The target is the bacterial large ribosomal subunit protein bL21.

Target sequence: MYAVINFKGHQYKVKEGDKFVVNRLETEEGKNLTVKEVLMTFDEAETDIKVGHPFVEGGKVELKVLSHRLGDKIRVFKMKAKKRYMRNKGHRQNETVVEVVKIG

Starting minibinder: GISIVDLIMRLRAARKNPDLYFRVESGKFIMGDLKTGSSLRIPVSEVRSMTEEEVFDRFREFARKAEEEAQ

Backbone model:
Amino acid sequence: MYAVINFKGHQYKVKEGDKFVVNRLETEEGKNLTVKEVLMTFDEAETDIKVGHPFVEGGKVELKVLSHRLGDKIRVFKMKAKKRYMRNKGHRQNETVVEVVKIG
Amino acid sequence: GISIVDLIMRLRAARKNPDLYFRVESGKFIMGDLKTGSSLRIPVSEVRSMTEEEVFDRFREFARKAEEEAQ
């Protein structure tokens, strides 16, 4: 069982057990949250697909927060040159890793 | 062939009438109009052999006819 969910302005195609990264959430590690904005649910073979108007009635996806982290640093110039002078705009996105616990 | 789920996402994004809907039930791709009750059913195997443009042409024709029936 797969779902397409709308979460924090993005769409994700997920199945139970999937792990994916989102922008930092306020939810604590180890806590669950429920996504009700389910756009579609479907089987792997795509022989049965339910599509919402705009969301599938009664559809939900439970996520578990696994960890919060800083993402990879992005650099404007090559790292070996001017690292200490060119770090002023280095940015790491605050991220949260979630796991799909249940669909439906 | 394009994934049917991806195709539906693109069709949903392109539709102008929110009464138009899509689903797949028992291997049949279905597009319909909630207002008129009209629907078009195509075997998923046939849809998989079509180009995205061909599917969109079928969608636009269905949408045009549904609008005429509503008038």
């Amino acid at each position: 069982m797969y779902a397409v969910i709308n979460f924090k302005g993005h769409q994700y195609k997920v199945k139970e057990g999937d792990k994916f990264v989102v922008n930092r959430l306020e939810t604590e590690e180890g806590k669950n949250l429920t996504v009700k904005e389910v756009l579609m649910t479907f089987d792997e073979a795509e022989t049965d697909i339910k599509v919402g108007h705009p969301f599938v009635e009664g559809g939900k996806v439970e996520l578990k927060v696994l960890s919060h982290r800083l993402g990879d640093k992005i650099r404007v110039f090559k790292m070996k040159a001017k690292k200490r002078y060119m770090r002023n705009k280095g940015h790491r996105q605050n991220e949260t890793v979630v796991e799909v616990v249940k669909i439906g | 062939g394009i994934s049917i789920v991806d195709l539906i996402m693109r069709l949903r994004a392109a539709r102008k009438n929110p009464d138009l809907y899509f689903r797949v039930e028992s291997g049949k791709f279905i597009m319909g109009d909630l207002k008129t009750g009209s629907s078009l059913r195509i075997p998923v195997s046939e849809v998989r052999s079509m180009t995205e443009e061909e599917v969109f042409d079928r969608f636009r024709e269905f949408a045009r006819k549904a609008e005429e029936e509503a008038q």

All structures and binding effects described here are computed, and none has been tested experimentally.

## Positions 4 and 25

What happens when the binder's isoleucine 4 changes to leucine and glutamate 25 to isoleucine?

Prediction: The variant comes out far behind the starting design, with no reliable bound structure. Originally, Ile4 in the first helix rests against the target's Glu46 and Ile49, while Glu25 in the first strand only grazes the target. Leucine's different branching may fit poorly, but either replacement could be responsible.

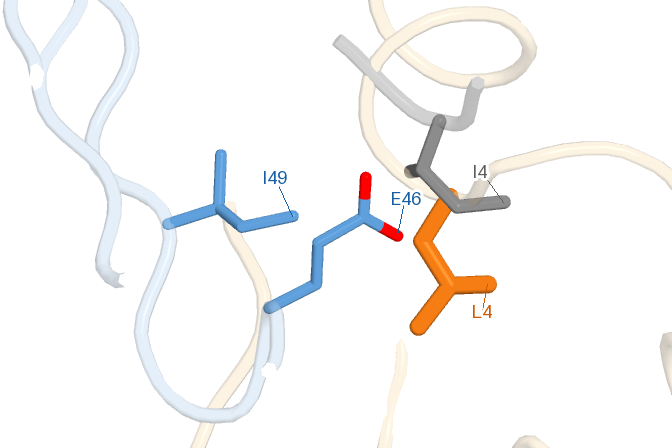
Isoleucine 4 to leucine near Glu46 and Ile49, with the old side chain gray, the new one orange and target residues blue. Throughout, dashed lines are the polar contacts of just the one model drawn; only those that persist from model to model count as bonds in the text.

## Positions 3 and 25

How does the binder fare with serine 3 to lysine and glutamate 25 to lysine?

Prediction: Predicted binding is improved, and both replacements are kept. Position 3, in the first helix, loses its hydrogen bond to the target's Glu46, and neither lysine makes much contact. The binder's Arg23 gains a salt bridge to target Asp48 and contacts with Ile49, while its Ser26 and Gly27 lose backbone bonds to target Thr47. Added positive charge may suit this acidic loop.

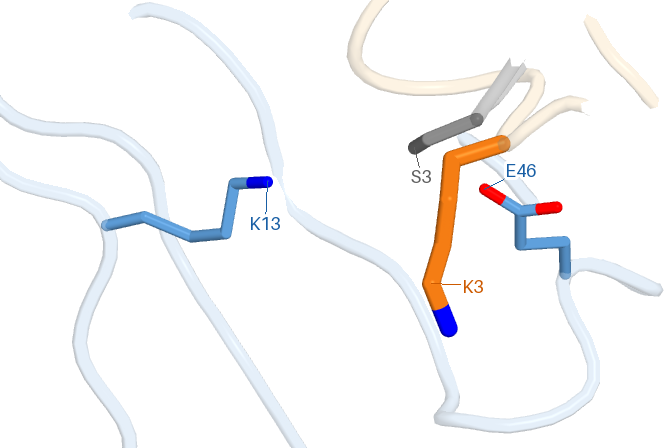
Serine 3 to lysine, with target Lys13 and Glu46.

## Positions 5 and 12

Do valine 5 to leucine and arginine 12 to leucine suit the binder's first helix?

Prediction: The predicted effect is negative. Leu5 keeps valine's contacts with the target's Met40 and Phe42. Leu12 still meets target Val51 but cannot make arginine's hydrogen bonds to the backbone of Gly52 and Pro54. The binder's Ile8 also loses its packing on Met40 and Val51, suggesting that the helix sits less snugly.

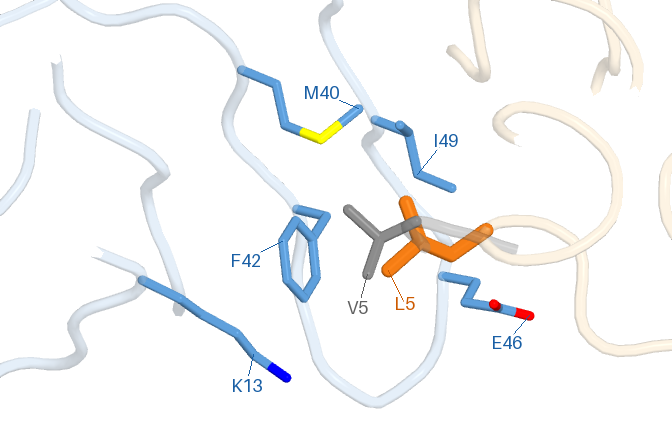
Valine 5 to leucine, with target Met40, Phe42, Glu46 and Ile49.

## Positions 2 and 21

What about the binder's isoleucine 2 to phenylalanine and tyrosine 21 to arginine?

Prediction: This variant comes out far ahead in the prediction, and both replacements carry forward. Ile2, in the opening loop, hardly reached the target, whereas Phe2 lies against its Tyr2, Phe42, Glu44 and Glu46. A broad ring plausibly suits this partly aromatic patch. In the first strand, Arg21 meets target His53, where tyrosine had no lasting contact in the best design so far. The backbone bonds to target Thr47 return as the binder's Arg23 lets go. Both replacements may contribute.

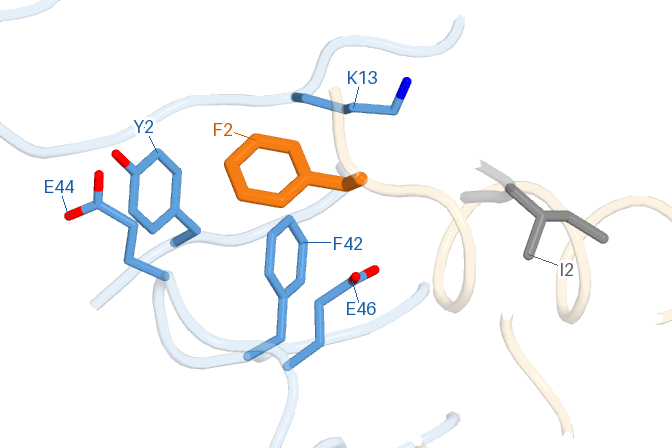
Isoleucine 2 to phenylalanine, with the old binder laid onto the new pose beside target Tyr2, Phe42, Glu44 and Glu46.

## Positions 12 and 44

How does arginine 12 to leucine do alongside valine 44 to isoleucine in the binder?

Prediction: Predicted binding is improved, making this the best design so far. Leu12 again gives up hydrogen bonds but keeps the target's Val51, a natural hydrophobic partner. In the second helix, the larger Ile44 reaches target Thr47, where valine only brushed Glu46. Leu12 is evidently tolerable, which casts suspicion on Leu5 in the earlier pairing, although the surrounding design has changed.

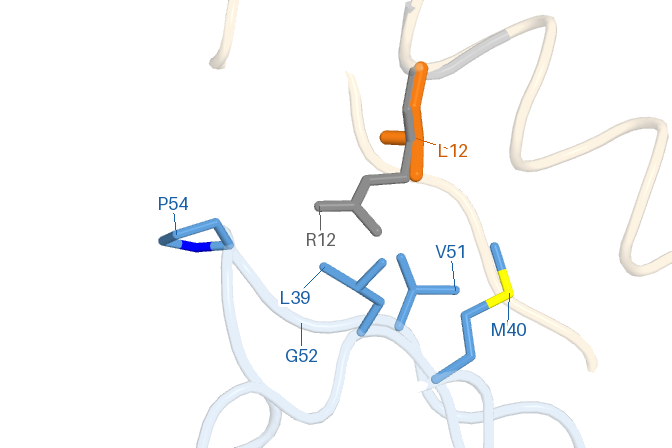
Arginine 12 to leucine, with target Val51, Gly52 and Pro54.

## Positions 2 and 5

What follows from the binder's phenylalanine 2 to methionine and valine 5 to alanine?

Prediction: The variant falls behind in the prediction. Met2 only skims the target's Glu46, abandoning the patch the ring covered. Ala5 keeps target Phe42 and its backbone bond to Glu46, but no longer packs against Met40 or Glu46. Both replacements probably leave useful surface uncovered.

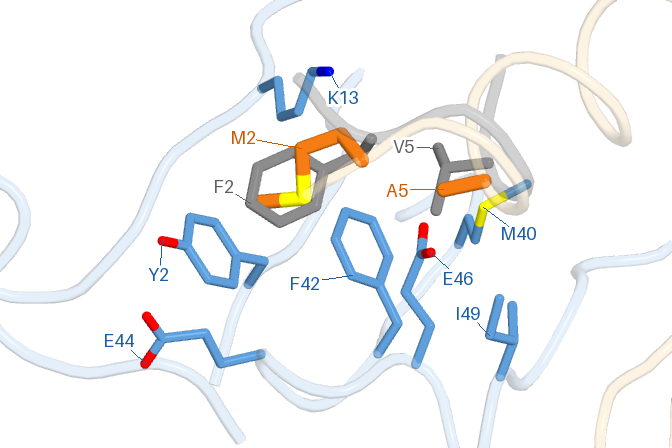
Valine 5 to alanine and phenylalanine 2 to methionine, with target Tyr2, Met40, Phe42, Glu44 and Glu46.

## Positions 21 and 24

How does the binder's first strand respond to arginine 21 to alanine and valine 24 to tyrosine?

Prediction: Predicted binding is sharply reduced. Ala21 still touches the target's His53 but lacks arginine's hydrogen bond to it. Tyr24 preserves valine's backbone pairing with target Ile49 while losing contact with Asp48. The binder's Gly27 and Phe2 lose contacts too, so the bulky ring may be shifting the fit.

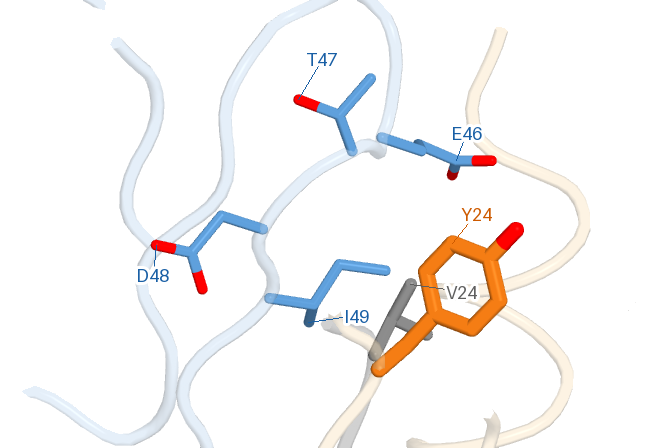
Valine 24 to tyrosine, with target Glu46, Thr47, Asp48 and Ile49.

## Positions 8 and 48

What is the effect of isoleucine 8 to proline and arginine 48 to lysine in the binder?

Prediction: The predicted effect is strongly negative, and no dependable complex emerges. Ile8 normally sits among the target's hydrophobic Met40, Ile49 and Val51, and proline probably distorts the first helix there. Arg48, in the second helix, forms a salt bridge with target Glu46 and a hydrogen bond to the backbone of Ala45. Lysine keeps the charge but may not reproduce that geometry.

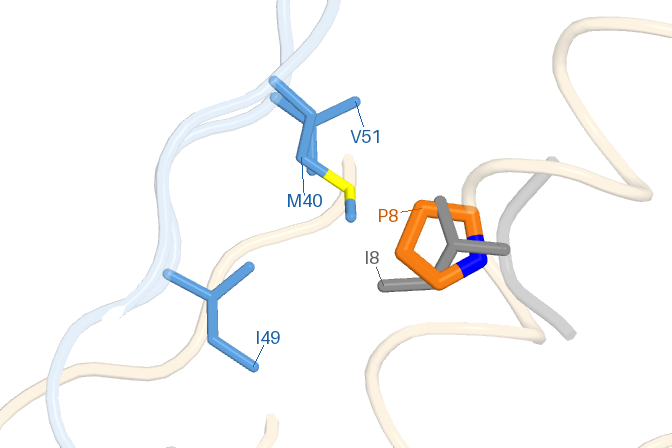
Isoleucine 8 to proline, with target Met40, Ile49 and Val51.

## Positions 5 and 24

Where do valine 5 to phenylalanine and valine 24 to proline leave the binder?

Prediction: It lands far behind in the prediction, without a convincing placement on the target. Phenylalanine may be too large for valine's spot against the target's Met40 and Phe42. Proline lacks a backbone amide hydrogen, so it could break the strand pairing with target Ile49.

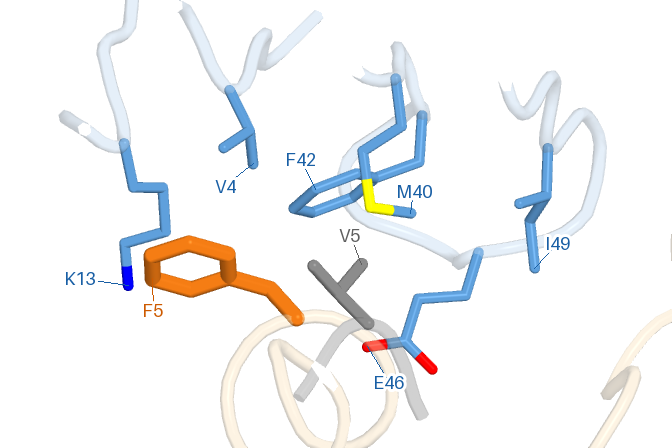
Valine 5 to phenylalanine, with target Val4, Met40, Phe42 and Ile49.

## Positions 2 and 48

How do the binder's phenylalanine 2 to leucine and arginine 48 to methionine perform?

Prediction: Predicted binding is greatly reduced. Leu2 makes a backbone hydrogen bond to the target's Glu46 but loses the ring's packing. Uncharged Met48 cannot form the salt bridge and has no lasting target contact. The binder's Ile44 also leaves target Thr47, suggesting a looser hold on this loop.

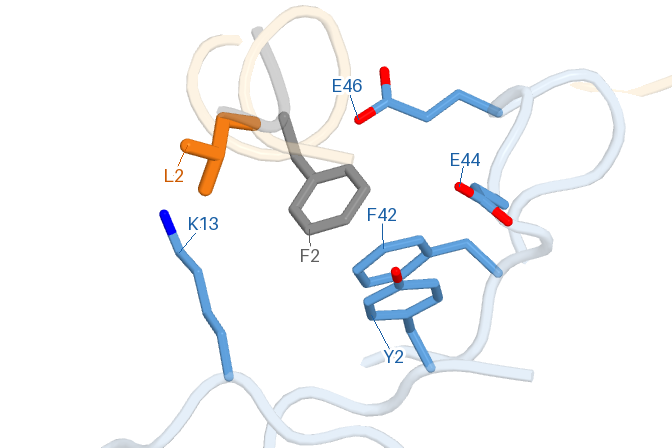
Phenylalanine 2 to leucine, with target Tyr2, Phe42, Glu44 and Glu46.

## Positions 3 and 48

What comes of lysine 3 to serine and arginine 48 to proline in the binder?

Prediction: The predicted effect is negative. Ser3 regains its original hydrogen bond to the target's Glu46, but Pro48 loses arginine's bonds to Ala45 and Glu46 and may strain the second helix. The binder's Phe2 also slips off target Tyr2, Phe42 and Glu44. These losses apparently outweigh the recovered bond.

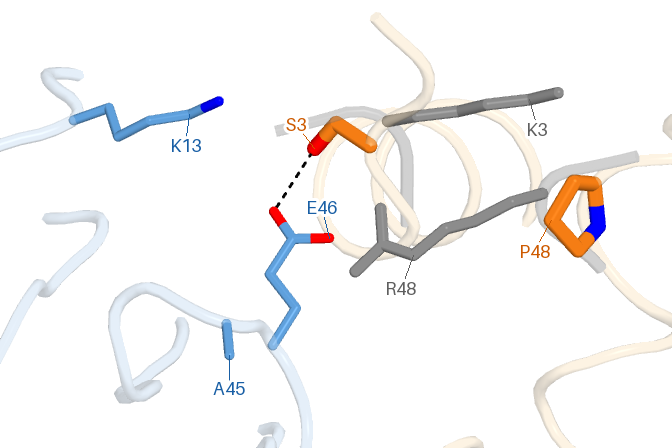
Lysine 3 to serine and arginine 48 to proline, with target Lys13, Ala45 and Glu46.

## Positions 2 and 24

How does the binder handle phenylalanine 2 to asparagine and valine 24 to glutamine?

Prediction: The variant trails far behind in the prediction, and its position on the target is uncertain. Polar amides replace the ring that covered the target's Tyr2 and Phe42 and the valine that lay along Thr47, Asp48 and Ile49. Burying amides without hydrogen-bond partners is costly, which may explain the result.

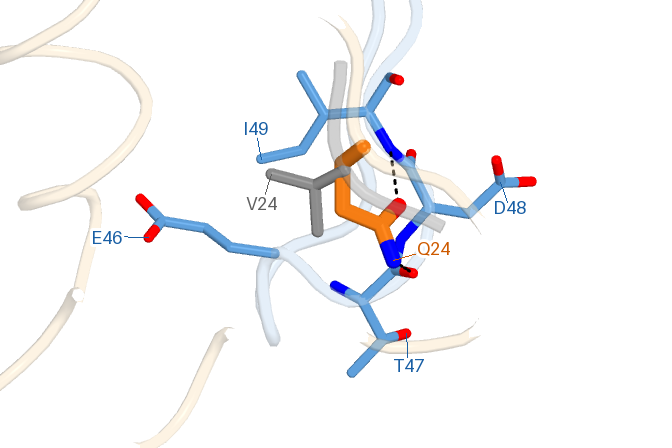
Valine 24 to glutamine, with target Glu46, Thr47, Asp48 and Ile49.

## Positions 44 and 48

What do isoleucine 44 to proline and arginine 48 to methionine do in the binder's second helix?

Prediction: The predicted effect is large and negative, with no trustworthy bound arrangement. The original pair holds the target's Ala45, Glu46 and Thr47. Methionine removes the charge facing Glu46, and proline may disturb the helix as well as the packing on Thr47.

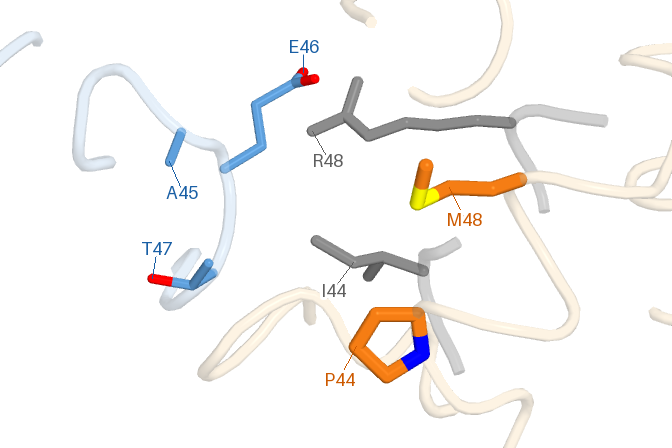
Isoleucine 44 to proline and arginine 48 to methionine, laid onto the earlier design's pose beside target Ala45, Glu46 and Thr47.

## Positions 21 and 48

What if the binder's arginine 21 changes to tyrosine and arginine 48 to leucine?

Prediction: Predicted binding is reduced. Tyr21 leans on the target's His53 without hydrogen bonding to it, and Leu48 makes no sustained contact. The binder's Arg23 picks up a salt bridge to target Asp48, but the backbone bonds to Thr47 disappear, so the rearrangement seems not to compensate.

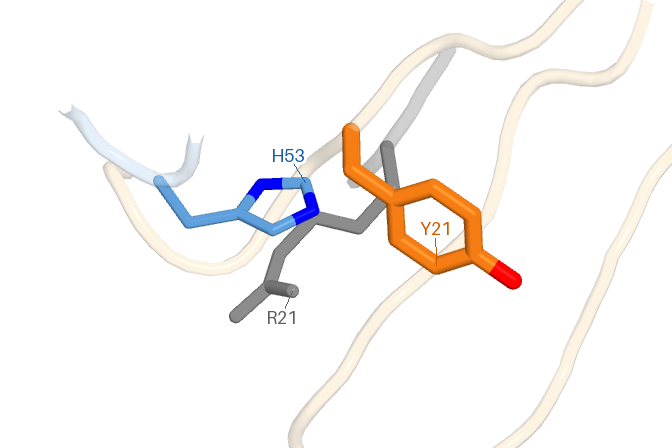
Arginine 21 to tyrosine, with target His53.

## Positions 25 and 27

How do lysine 25 to tyrosine and glycine 27 to leucine affect the binder?

Prediction: This variant comes out far behind, and the modeling finds no credible complex. Lys25 had little target contact to lose. Gly27, in the loop after the first strand, makes a backbone hydrogen bond with the target's Thr47. That loop may need glycine's small size and flexibility, though tyrosine could share the blame.

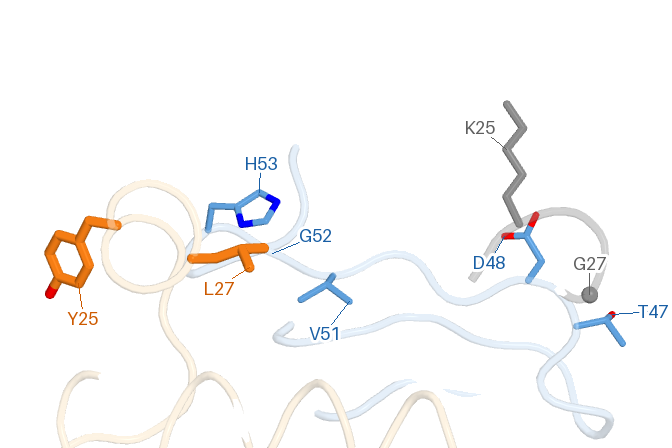
Glycine 27 to leucine and lysine 25 to tyrosine, laid onto the earlier design's pose beside target Thr47, Asp48, Val51 and His53.

## Positions 9 and 44

What results from the binder's methionine 9 to histidine and isoleucine 44 to methionine?

Prediction: The predicted effect is negative. In the first helix, Met9 packed against the target's Val4 and Met40, whereas the more polar His9 hardly reaches Met40. Met44 loses isoleucine's contact with target Thr47. Gains and losses elsewhere are mixed, so weaker packing at the replaced positions is a plausible cause.

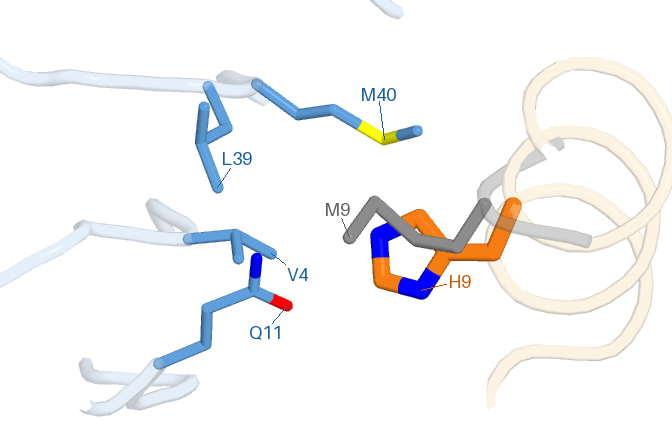
Methionine 9 to histidine, with target Val4, Gln11, Leu39 and Met40.

## Positions 3 and 25 again

How do lysine 3 to phenylalanine and lysine 25 to glutamine play out in the binder?

Prediction: Predicted binding is essentially unchanged, so the lysines stay. Phe3 bonds to the target's Glu46 through its backbone, and Gln25, like lysine, only brushes Thr47 and Asp48. Both side chains seem peripheral, and positive charge is apparently not required here. The earlier gain may owe something to removing the binder's negative Glu25, but no variant isolates that.

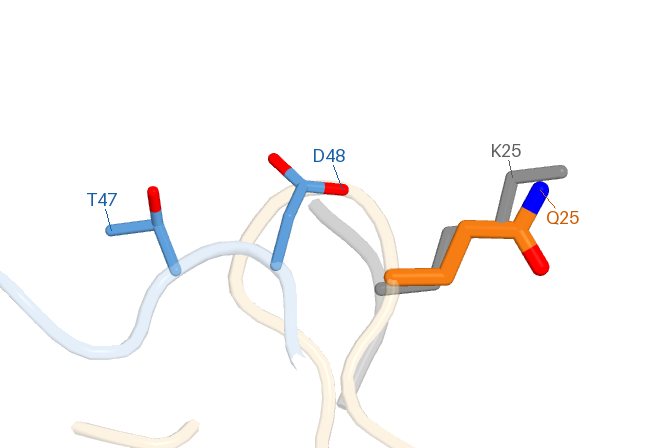
Lysine 25 to glutamine, with target Thr47 and Asp48.

## Positions 24 and 48

How does the binder do with valine 24 to alanine and arginine 48 to aspartate?

Prediction: Predicted binding is heavily reduced, and no reliable binding arrangement appears. Alanine offers less surface than valine to the target's Thr47, Asp48 and Ile49. Aspartate puts a negative charge where arginine paired with target Glu46, probably turning attraction into repulsion.

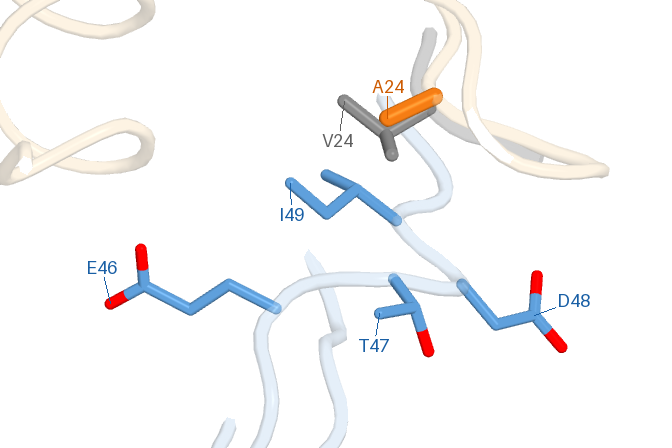
Valine 24 to alanine, with target Glu46, Thr47, Asp48 and Ile49.

## The resulting design

The best design overall comes out far ahead of the start in the prediction, with a confidently modeled interface. It carries isoleucine 2 to phenylalanine, serine 3 to lysine, arginine 12 to leucine, tyrosine 21 to arginine, glutamate 25 to lysine and valine 44 to isoleucine.

Final sequence: GFKIVDLIMRLLAARKNPDLRFRVKSGKFIMGDLKTGSSLRIPISEVRSMTEEEVFDRFREFARKAEEEAQ

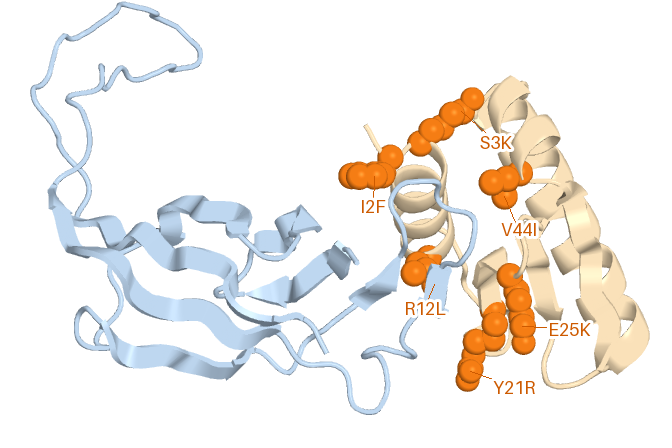
The final complex, with the target pale blue, the binder pale orange and side chains that differ from the start as orange spheres.

## What this target wants

Because replacements come in pairs, individual preferences are inferences. The predictions favor an aromatic ring at binder position 2, over the target's Tyr2 and Phe42, followed by a hydrophobic helix face of Ile4, Val5, Ile8, Met9 and Leu12 covering the target's Val4, Met40, Phe42, Ile49 and Val51. Size appears to matter at position 5, where variants with larger or smaller side chains all fall behind.

Along the target's acidic loop and adjoining strand, the predictions favor the binder's compact Val24 pairing with Ile49, its Ser26 and Gly27 bonding to Thr47 through the backbone, and its Ile44 packing on Thr47. They also favor arginine at binder position 48, facing target Glu46, and at position 21, facing His53. Binder positions 3 and 25 allow some variety.

The predictions argue against proline in the contacting helices or strand, polar residues at hydrophobic contacts, a bulky side chain at binder position 27, and loss of the arginine at position 48.